# Reading the interface between a minibinder and an acyl-CoA thioesterase

Our target was a bacterial acyl-CoA thioesterase, a type of enzyme that hydrolyses acyl-CoA into a free acid and coenzyme A. The site combined several helical stretches with neighbouring loops and strands.

The target sequence, possibly one domain of the protein: MISKNRGCEYLTFSGKTNFNPLLNMNQQQNITTFRVRYSETDPMGTFYNSRALEWFECGRSEWLRANGLPYTEIEARGVFLPLVESHVRYLGRARYDDQLELTTKAFMDGKVCIRFEASIVHADHGVAVAEGYTIHVCTDHEGKPIRPPVWLTSVLQNQVES

The starting minibinder, 83 residues long: NLDDILFMVKAFKIRMSNMFKQLAASPGPSPEQFEAERKQGEAEMQALIKILRKDPDGRKQIGEVEAIHKDFIARLDALQAAQ

Modelled complex:
């Protein structure tokens, strides 16, 4: 049973006052910390807009790795996750050598898609930089949509609530 | 199939190891943080066991899953005691 993906699961779990960012791992999220590279900035001195999507990809890859499903292993088992939709909301600036904290969560989205939600903040003070999501269709090697196998769905966050 | 089952068990082991490493890297985790990790690890173990019970090859792996979880809990207990 699939619940709505309007972020309500995030709000439900993130409302606990005794959790800190490291405890967000308990809700099957992953935190990736990185520094903005010089090549990632634009002439305005902040990150170039497309870098948010590349950062989202890093978080997605690390989420999968932390759950024992590095993308290379998923592909070796005949499953592919091509991107079909992406959204970025730009909330603040980030400059060369700023340390950022990217939080990634993953959900089933319908029967054959996986949604990765991402939130980027400054690691030292929590000011928001960007947020958004990507949607990936689960396919075979020919691009045909397939239901994800149980070994993949077993690590995805349930969207149905009892 | 057996190959998928063994893959899920391996993934569970990696997941438990990463949960421990993330908490161990945190400066001074609170008792609430330790309890949250115990609850999450237990929930993930039970969810995997539920899947494994559906397959004869999966049932043969339940003992290994329980051992992985027991090791995870033992590591959390030791880390908390060292605080």
């Amino acid at each position: 049973m699939i619940s709505k993906n309007r972020g309500c699961e995030y709000l439900t779990f993130s409302g606990k006052t005794n959790f800190n960012p490291l405890l967000n791992m308990n809700q099957q999220q992953n935190i990736t910390t990185f520094r903005v590279r010089y090549s990632e900035t634009d002439p305005m001195g902040t990150f170039y807009n497309s870098r948010a999507l590349e950062w989202f990809e890093c978080g997605r890859s690390e989420w999968l790795r932390a759950n024992g499903l590095p993308y290379t292993e998923i592909e070796a088992r005949g499953v592919f996750l091509p991107l079909v939709e992406s959204h970025v909301r730009y909330l603040g600036r980030a400059r060369y050598d700023d340390q950022l904290e990217l939080t990634t969560k993953a959900f089933m989205d319908g029967k054959v898609c996986i949604r990765f939600e991402a939130s980027i903040v400054h690691a030292d003070h929590g000011v928001a930089v960007a947020e958004g999501y990507t949607i990936h269709v689960c396919t075979d090697h020919e691009g045909k949509p397939i239901r994800p196998p149980v070994w993949l769905t077993s690590v995805l966050q349930n969207q149905v609530e009892s | 199939n057996l190959d998928d089952i063994l893959f899920m068990v391996k993934a569970f082991k990696i997941r438990m190891s990463n949960m421990f490493k993330q908490l161990a890297a945190s400066p001074g985790p609170s008792p609430e943080q330790f309890e949250a990790e115990r609850k999450q690890g237990e929930a993930e173990m039970q969810a995997l066991i539920k899947i494994l019970r559906k397959d004869p090859d999966g049932r043969k792996q339940i003992g290994e899953v329980e051992a992985i979880h027991k090791d995870f809990i033992a590591r959390l207990d030791a880390l908390q005691a060292a605080q």

Nothing here was measured; every structure and every outcome was a prediction.

At the outset, the binder's first helix lay across the target from Arg77 and Trp151 to Ala66, while its second helix touched the target's Val150 and Ser154. A script chose the swaps. Each variant was built on, and compared with, the best design up to that point, which I'll call the parent sequence.

## The target's helices and the loop at Asn26

We begin with D3Q/E37L, which ranked worse than the starting design. The binder's Asp3, early in the first helix, had formed a salt bridge and a backbone hydrogen bond with the target's Arg77, whereas neutral Gln3 only grazed it. In the second helix, Leu37 picked up a contact with the target's Met25, and the binder shifted. The lost charge pair was a plausible cause, but the two swaps could not be separated.

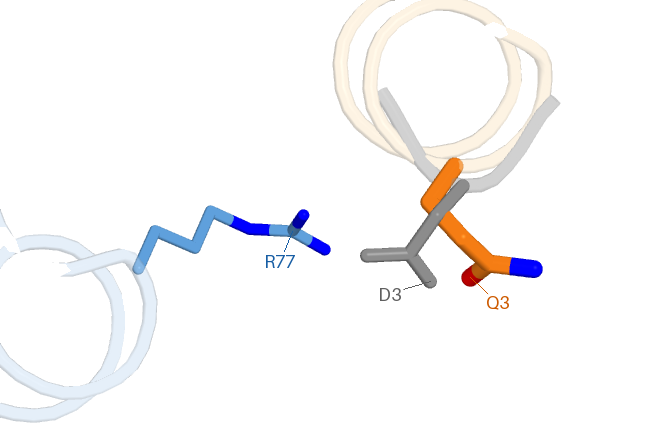
D3Q beside the target's Arg77, with the old side chain in gray, the new one in orange and the target in blue. The close-ups each come from a single predicted structure, whose polar contacts are dashed; some don't hold up in repeat predictions, and the text doesn't count them.

I51V, in the second helix, ranked about level with the parent sequence and was not kept. Ile51 had rested against the target's Val150 and Ser154, and the shorter valine reached only Val150. As the binder moved, its Glu44 gained packing and a hydrogen bond with the target's Gln28, which may have offset the loss.

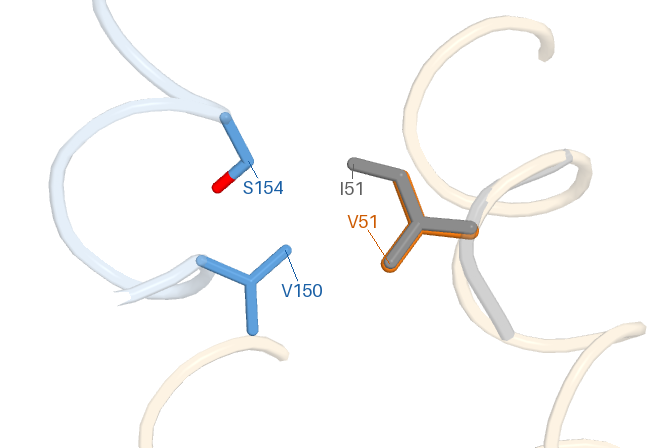
I51V with the target's Val150 and Ser154.

F7R/E37L was expected to be a far weaker binder. Phe7, in the first helix, had nestled among the target's Leu69, Glu73, Arg77 and Trp151, but the variant could not be placed reliably on the target. Putting a positive charge among nonpolar surfaces, next to another arginine, was probably unfavorable, although Leu37 may have shared the blame.

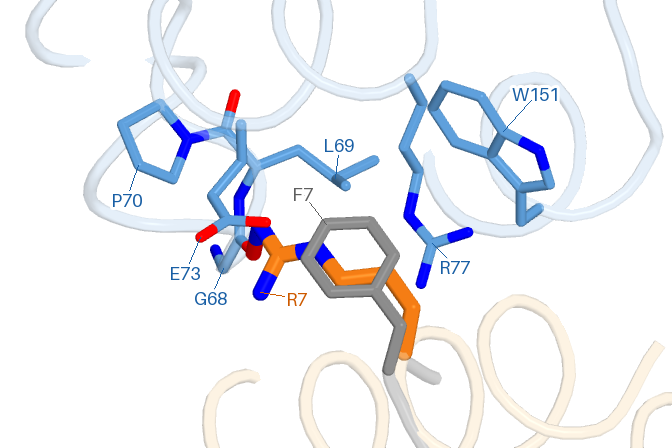
F7R among the target's Leu69, Glu73, Arg77 and Trp151.

S26R/Q40L ranked better and became the parent sequence. Position 26, in the binder's loop, made no lasting contact as either serine or arginine. In the second helix, Gln40 had only brushed the target's Asn26, and Leu40 settled against it. The binder also shifted, and its Arg15 gained a hydrogen bond to the target's Asn67. Closer packing by leucine offered one explanation, but neither swap was tested alone.

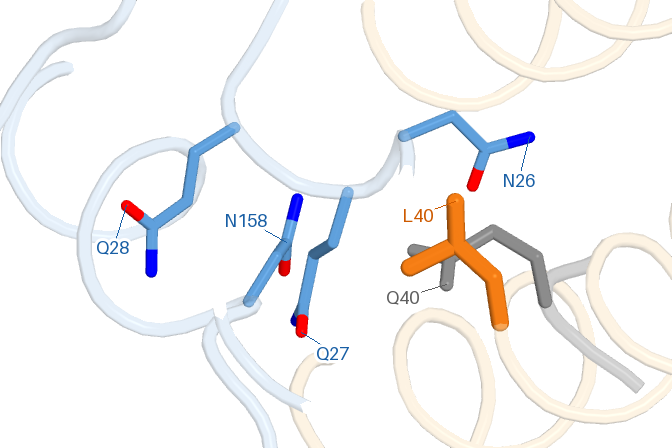
Q40L near the target's Asn26, Gln27, Gln28 and Asn158.

F7M/I51N was predicted to be harmful. The binder's Met7 kept the same neighbours as Phe7, but its polar Asn51 let go of the target's Val150 and Ser154. The binder also lost the salt bridge from Asp3 to target Arg77, the packing of Ala11 against target Gly68, and the hydrogen bond from Arg15 to target Asn67. Either a more flexible side chain at position 7 or the missing nonpolar contact at position 51 could have loosened the fit.

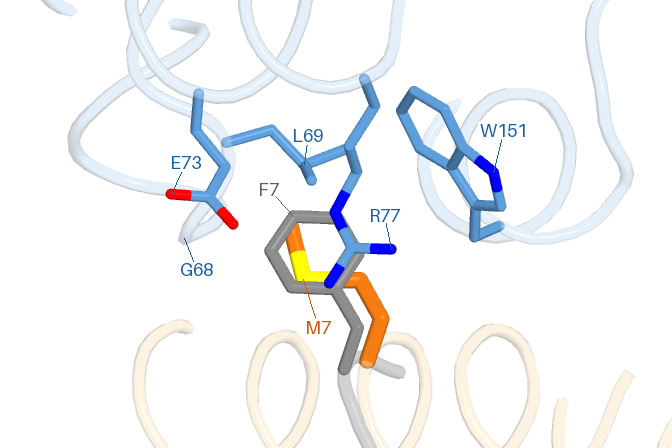
F7M surrounded by the target's Gly68, Leu69, Glu73, Arg77 and Trp151.

## Along the binder's first helix

N18S was predicted to be helpful and was carried forward. Like the asparagine before it, the binder's Ser18 lay against the target's Ala66 and hydrogen-bonded to its backbone. Meanwhile, the hydrogen bond from binder Arg15 to target Asn67 disappeared. A shorter side chain may have done the same job with less motion to restrain, but the contacts themselves did not explain the gain.

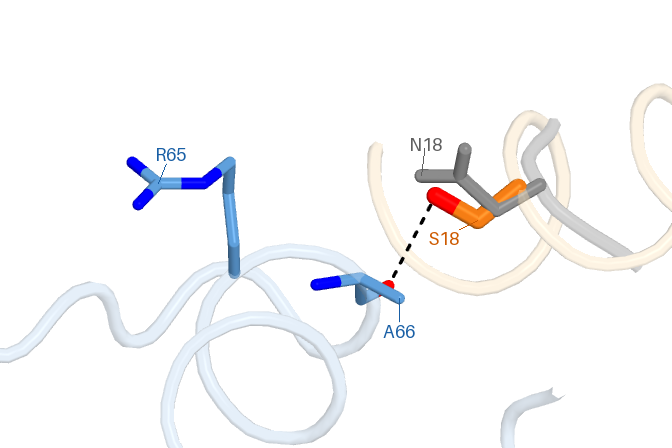
N18S next to the target's Arg65 and Ala66.

With R15E, the design ranked far worse. The binder's Arg15 had stretched along the target's Gln28 and Asn67, whose amide groups can accept hydrogen bonds from arginine. Glutamate shortened the side chain and reversed its charge, and no convincing arrangement of the complex emerged.

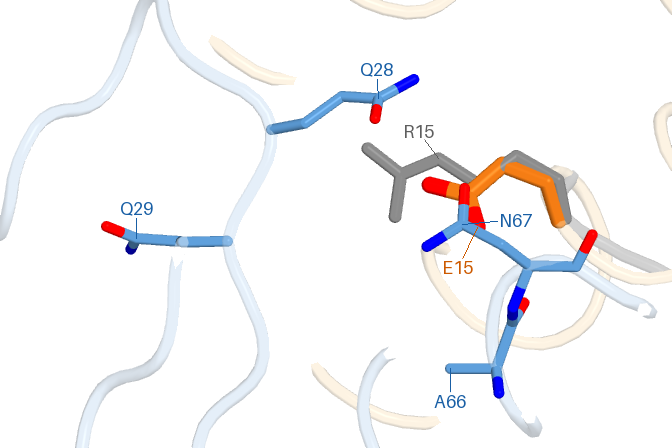
R15E, laid onto the parent's pose, with the target's Gln28, Gln29, Ala66 and Asn67.

R15S, at the same position, was also expected to be a much weaker binder. Again the model gave no dependable placement. Because serine is uncharged, glutamate's negative charge could not account for both results. More likely, both variants missed something arginine had supplied, such as its reach toward the target's Gln28 and Asn67 or its positive charge.

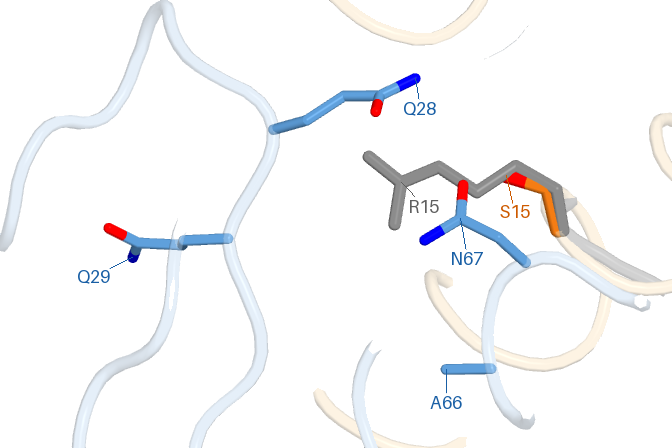
R15S, laid onto the parent's pose, with the target's Gln28, Gln29, Ala66 and Asn67.

D3W ranked far worse than the parent sequence. In this parent, the binder's Asp3 made only glancing contact with the target's Arg77, and tryptophan did the same, so the contacts left the drop unexplained. Aspartate can attract a nearby arginine without touching it, and it can also stabilize the start of a helix. Either role would fit the earlier variant containing D3Q as well.

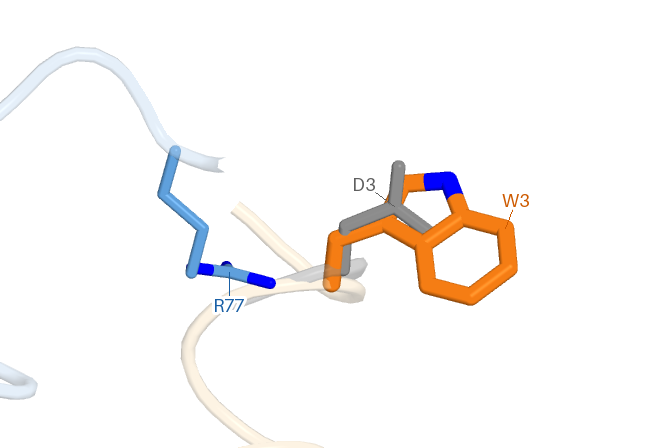
D3W beside the target's Arg77.

One residue along, D4M was predicted to be very harmful. The binder's Asp4 had formed a salt bridge with the target's Arg77 while leaning on its Trp151. Methionine kept the tryptophan contact but could not pair with the charge. The binder shifted, its Ile51 left target Ser154, and its Arg15 regained the hydrogen bond to target Asn67. Nonpolar packing apparently could not stand in for the salt bridge.

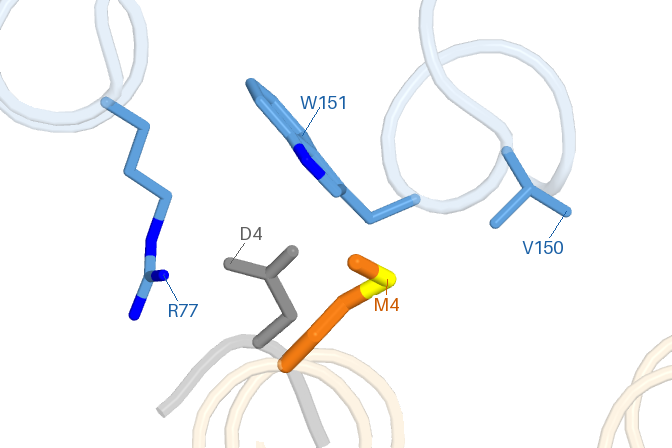
D4M with the target's Arg77, Val150 and Trp151.

D4G ranked far worse too. Glycine left no side chain to meet the target's Arg77 or Trp151, and the binder's position became uncertain. Glycine may also have weakened the helix, but the loss common to both swaps at position 4 was the negative charge.

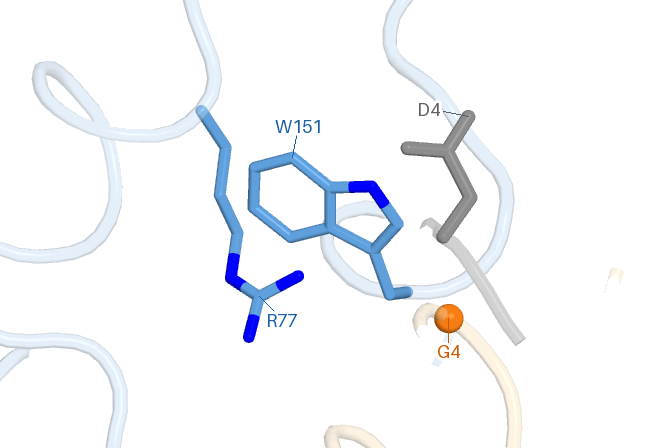
D4G facing the target's Arg77 and Trp151.

Toward the other end of the helix, Q22Y gave what was expected to be a far weaker binder. Gln22 had hydrogen-bonded to the target's Asn30 and to the backbone of its Ile31, both in a strand. Tyrosine lay against Ile31 without those bonds, and the binder moved. This suggested that the strand was better matched by an amide, which can both donate and accept hydrogen bonds, than by a bulky ring.

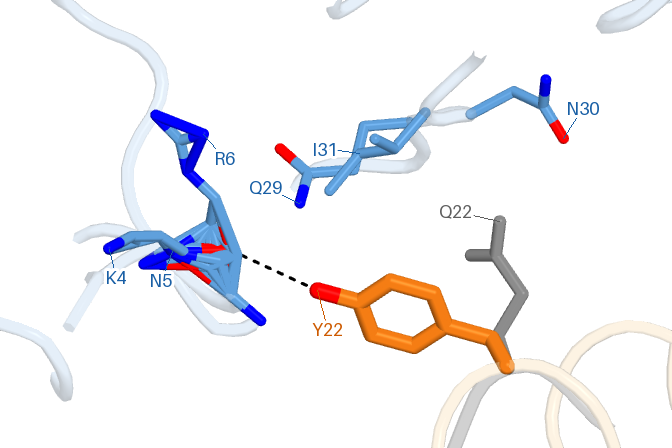
Q22Y near target residues including Gln29, Asn30 and Ile31.

## The binder's second helix and its neighbours

A47N ranked better and joined the parent sequence. Ala47, in the second helix, had made no lasting contact with the target. The longer, polar asparagine hydrogen-bonded to the backbone of the target's Ser154. That added bond, from a previously idle position, was the likely source of the gain.

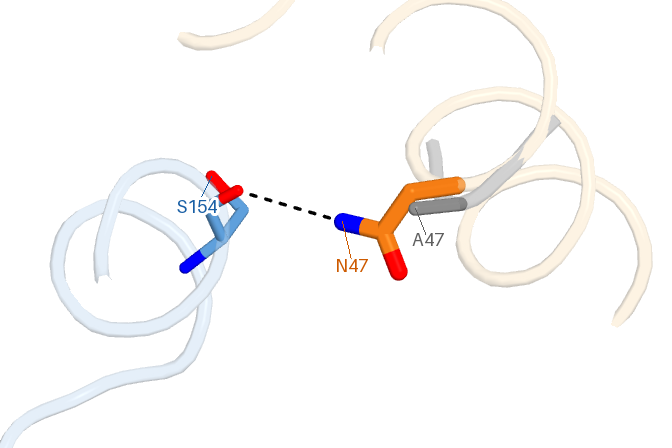
A47N beside the target's Ser154.

The pair M8Q/L40F was predicted to be strongly harmful. In the first helix, Met8 had covered the target's Val150 and Trp151, and the more polar glutamine kept only Trp151. The binder's Leu40 had merely skimmed the target's loop in this parent, whereas Phe40 pressed against target Gln27, Gln28 and Asn158. The binder shifted, and its Glu44 hydrogen-bonded to that same Asn158. Lost nonpolar packing at position 8, extra bulk at position 40, or both could have outweighed the new contacts.

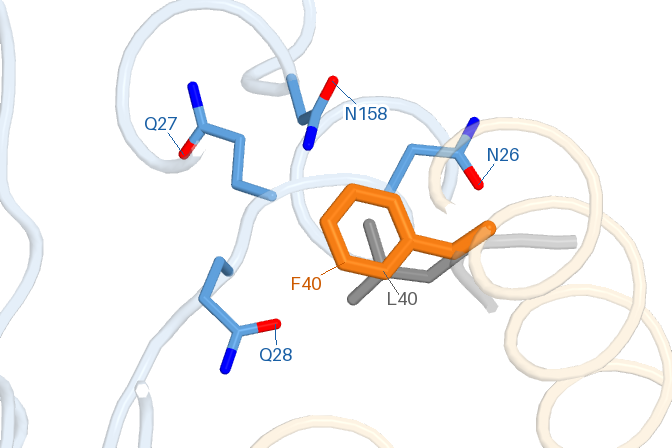
L40F with the target's Asn26, Gln27, Gln28 and Asn158.

E44A was expected to be a stronger binder, and the swap was kept. Glu44, in the second helix, had scarcely reached the target's Gln28, and alanine made no stable contact of its own. The changes appeared nearby: binder Arg15 hydrogen-bonded to target Gln28 and Asn67, and binder Leu40 settled against target Gln27. Removing the glutamate may have made room, or freed Arg15 from a competing negative charge.

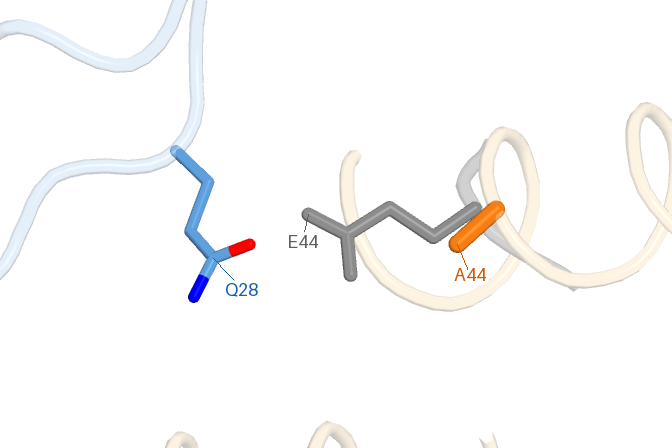
E44A near the target's Gln28.

A11S, in the first helix, was predicted to be harmless but no real help, so the parent sequence stood. Ala11 had sat against the target's Gly68, and serine hydrogen-bonded to that residue's backbone. The binder's Arg15 also gained a hydrogen bond to the target's Asn158. Perhaps the new bonds only repaid the cost of taking polar groups out of water.

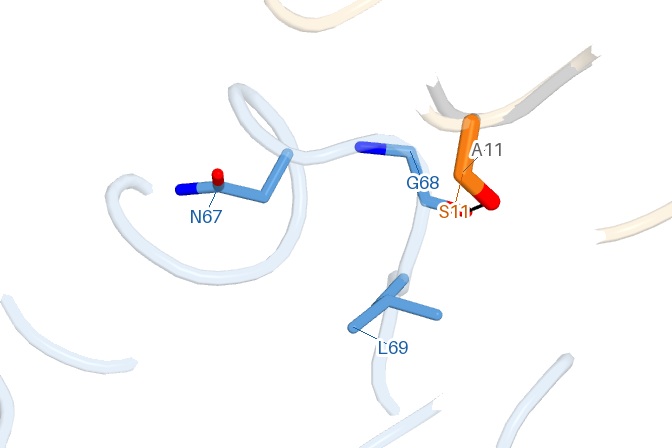
A11S alongside the target's Asn67, Gly68 and Leu69.

With L40K, the design ranked worse. The binder's Leu40 had rested on the target's Asn26 and Gln27. Lysine kept those contacts, reached the target's Met25, and hydrogen-bonded to the backbones of Met25 and Gln27. These added contacts did not explain the drop, though partly burying a charge may have cost more than they returned.

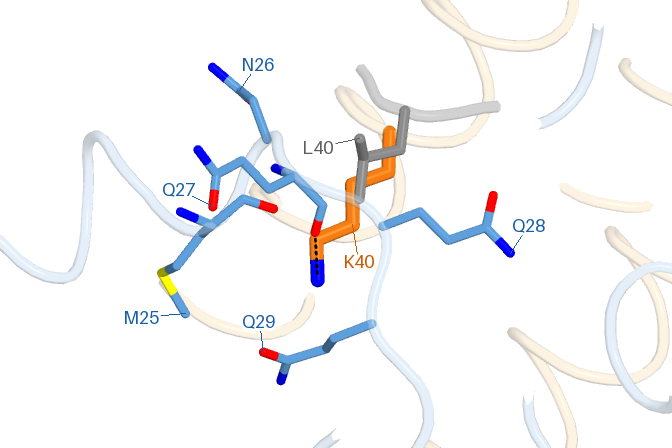
L40K beside the target's loop from Met25 to Gln29.

## The interface as a whole

The best design overall carried N18S/S26R/Q40L/E44A/A47N. It ranked far better than the start, and its interface was predicted with confidence.

Its sequence: NLDDILFMVKAFKIRMSSMFKQLAARPGPSPEQFEAERKLGEAAMQNLIKILRKDPDGRKQIGEVEAIHKDFIARLDALQAAQ

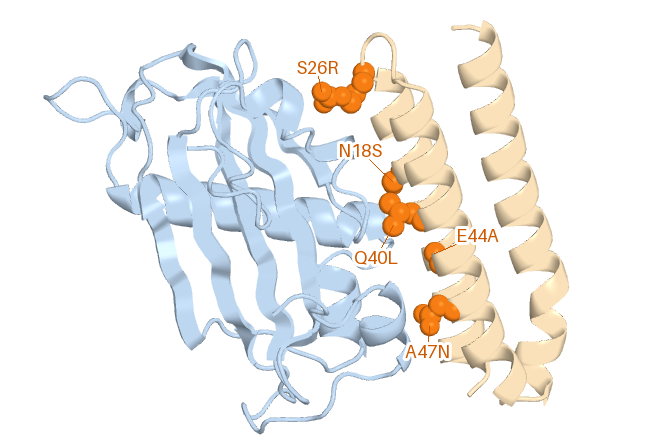
The whole final complex, with the target in pale blue, the binder in pale orange and the side chains that differ from the start as orange spheres.

So what did this target want from a binder? The predictions favored a first helix that began with acidic Asp3 and Asp4 facing the target's Arg77, followed by nonpolar Phe7 and Met8 around the target's Trp151. The case for those last two rested on paired swaps. Farther along the binder, they favored a small residue at 11, either alanine or serine, and the long, positive Arg15 against target Gln28 and Asn67. The binder's compact Ser18 and the amide of its Gln22 supplied hydrogen bonds to the target's backbone.

On the second helix, the predictions favored leucine at 40 against the target's loop, a small alanine at 44, and asparagine at 47 to reach the backbone of target Ser154. Either isoleucine or valine served at 51. The binder's Arg26 formed a salt bridge with the target's Glu101 in the final model, although its contribution was never isolated.

The predictions argued against giving up the binder's charges at 3, 4 or 15, and against tyrosine at 22 or lysine at 40. They also gave reason to distrust added contacts on their own, since a side chain could touch more of this target and still leave the design ranking worse.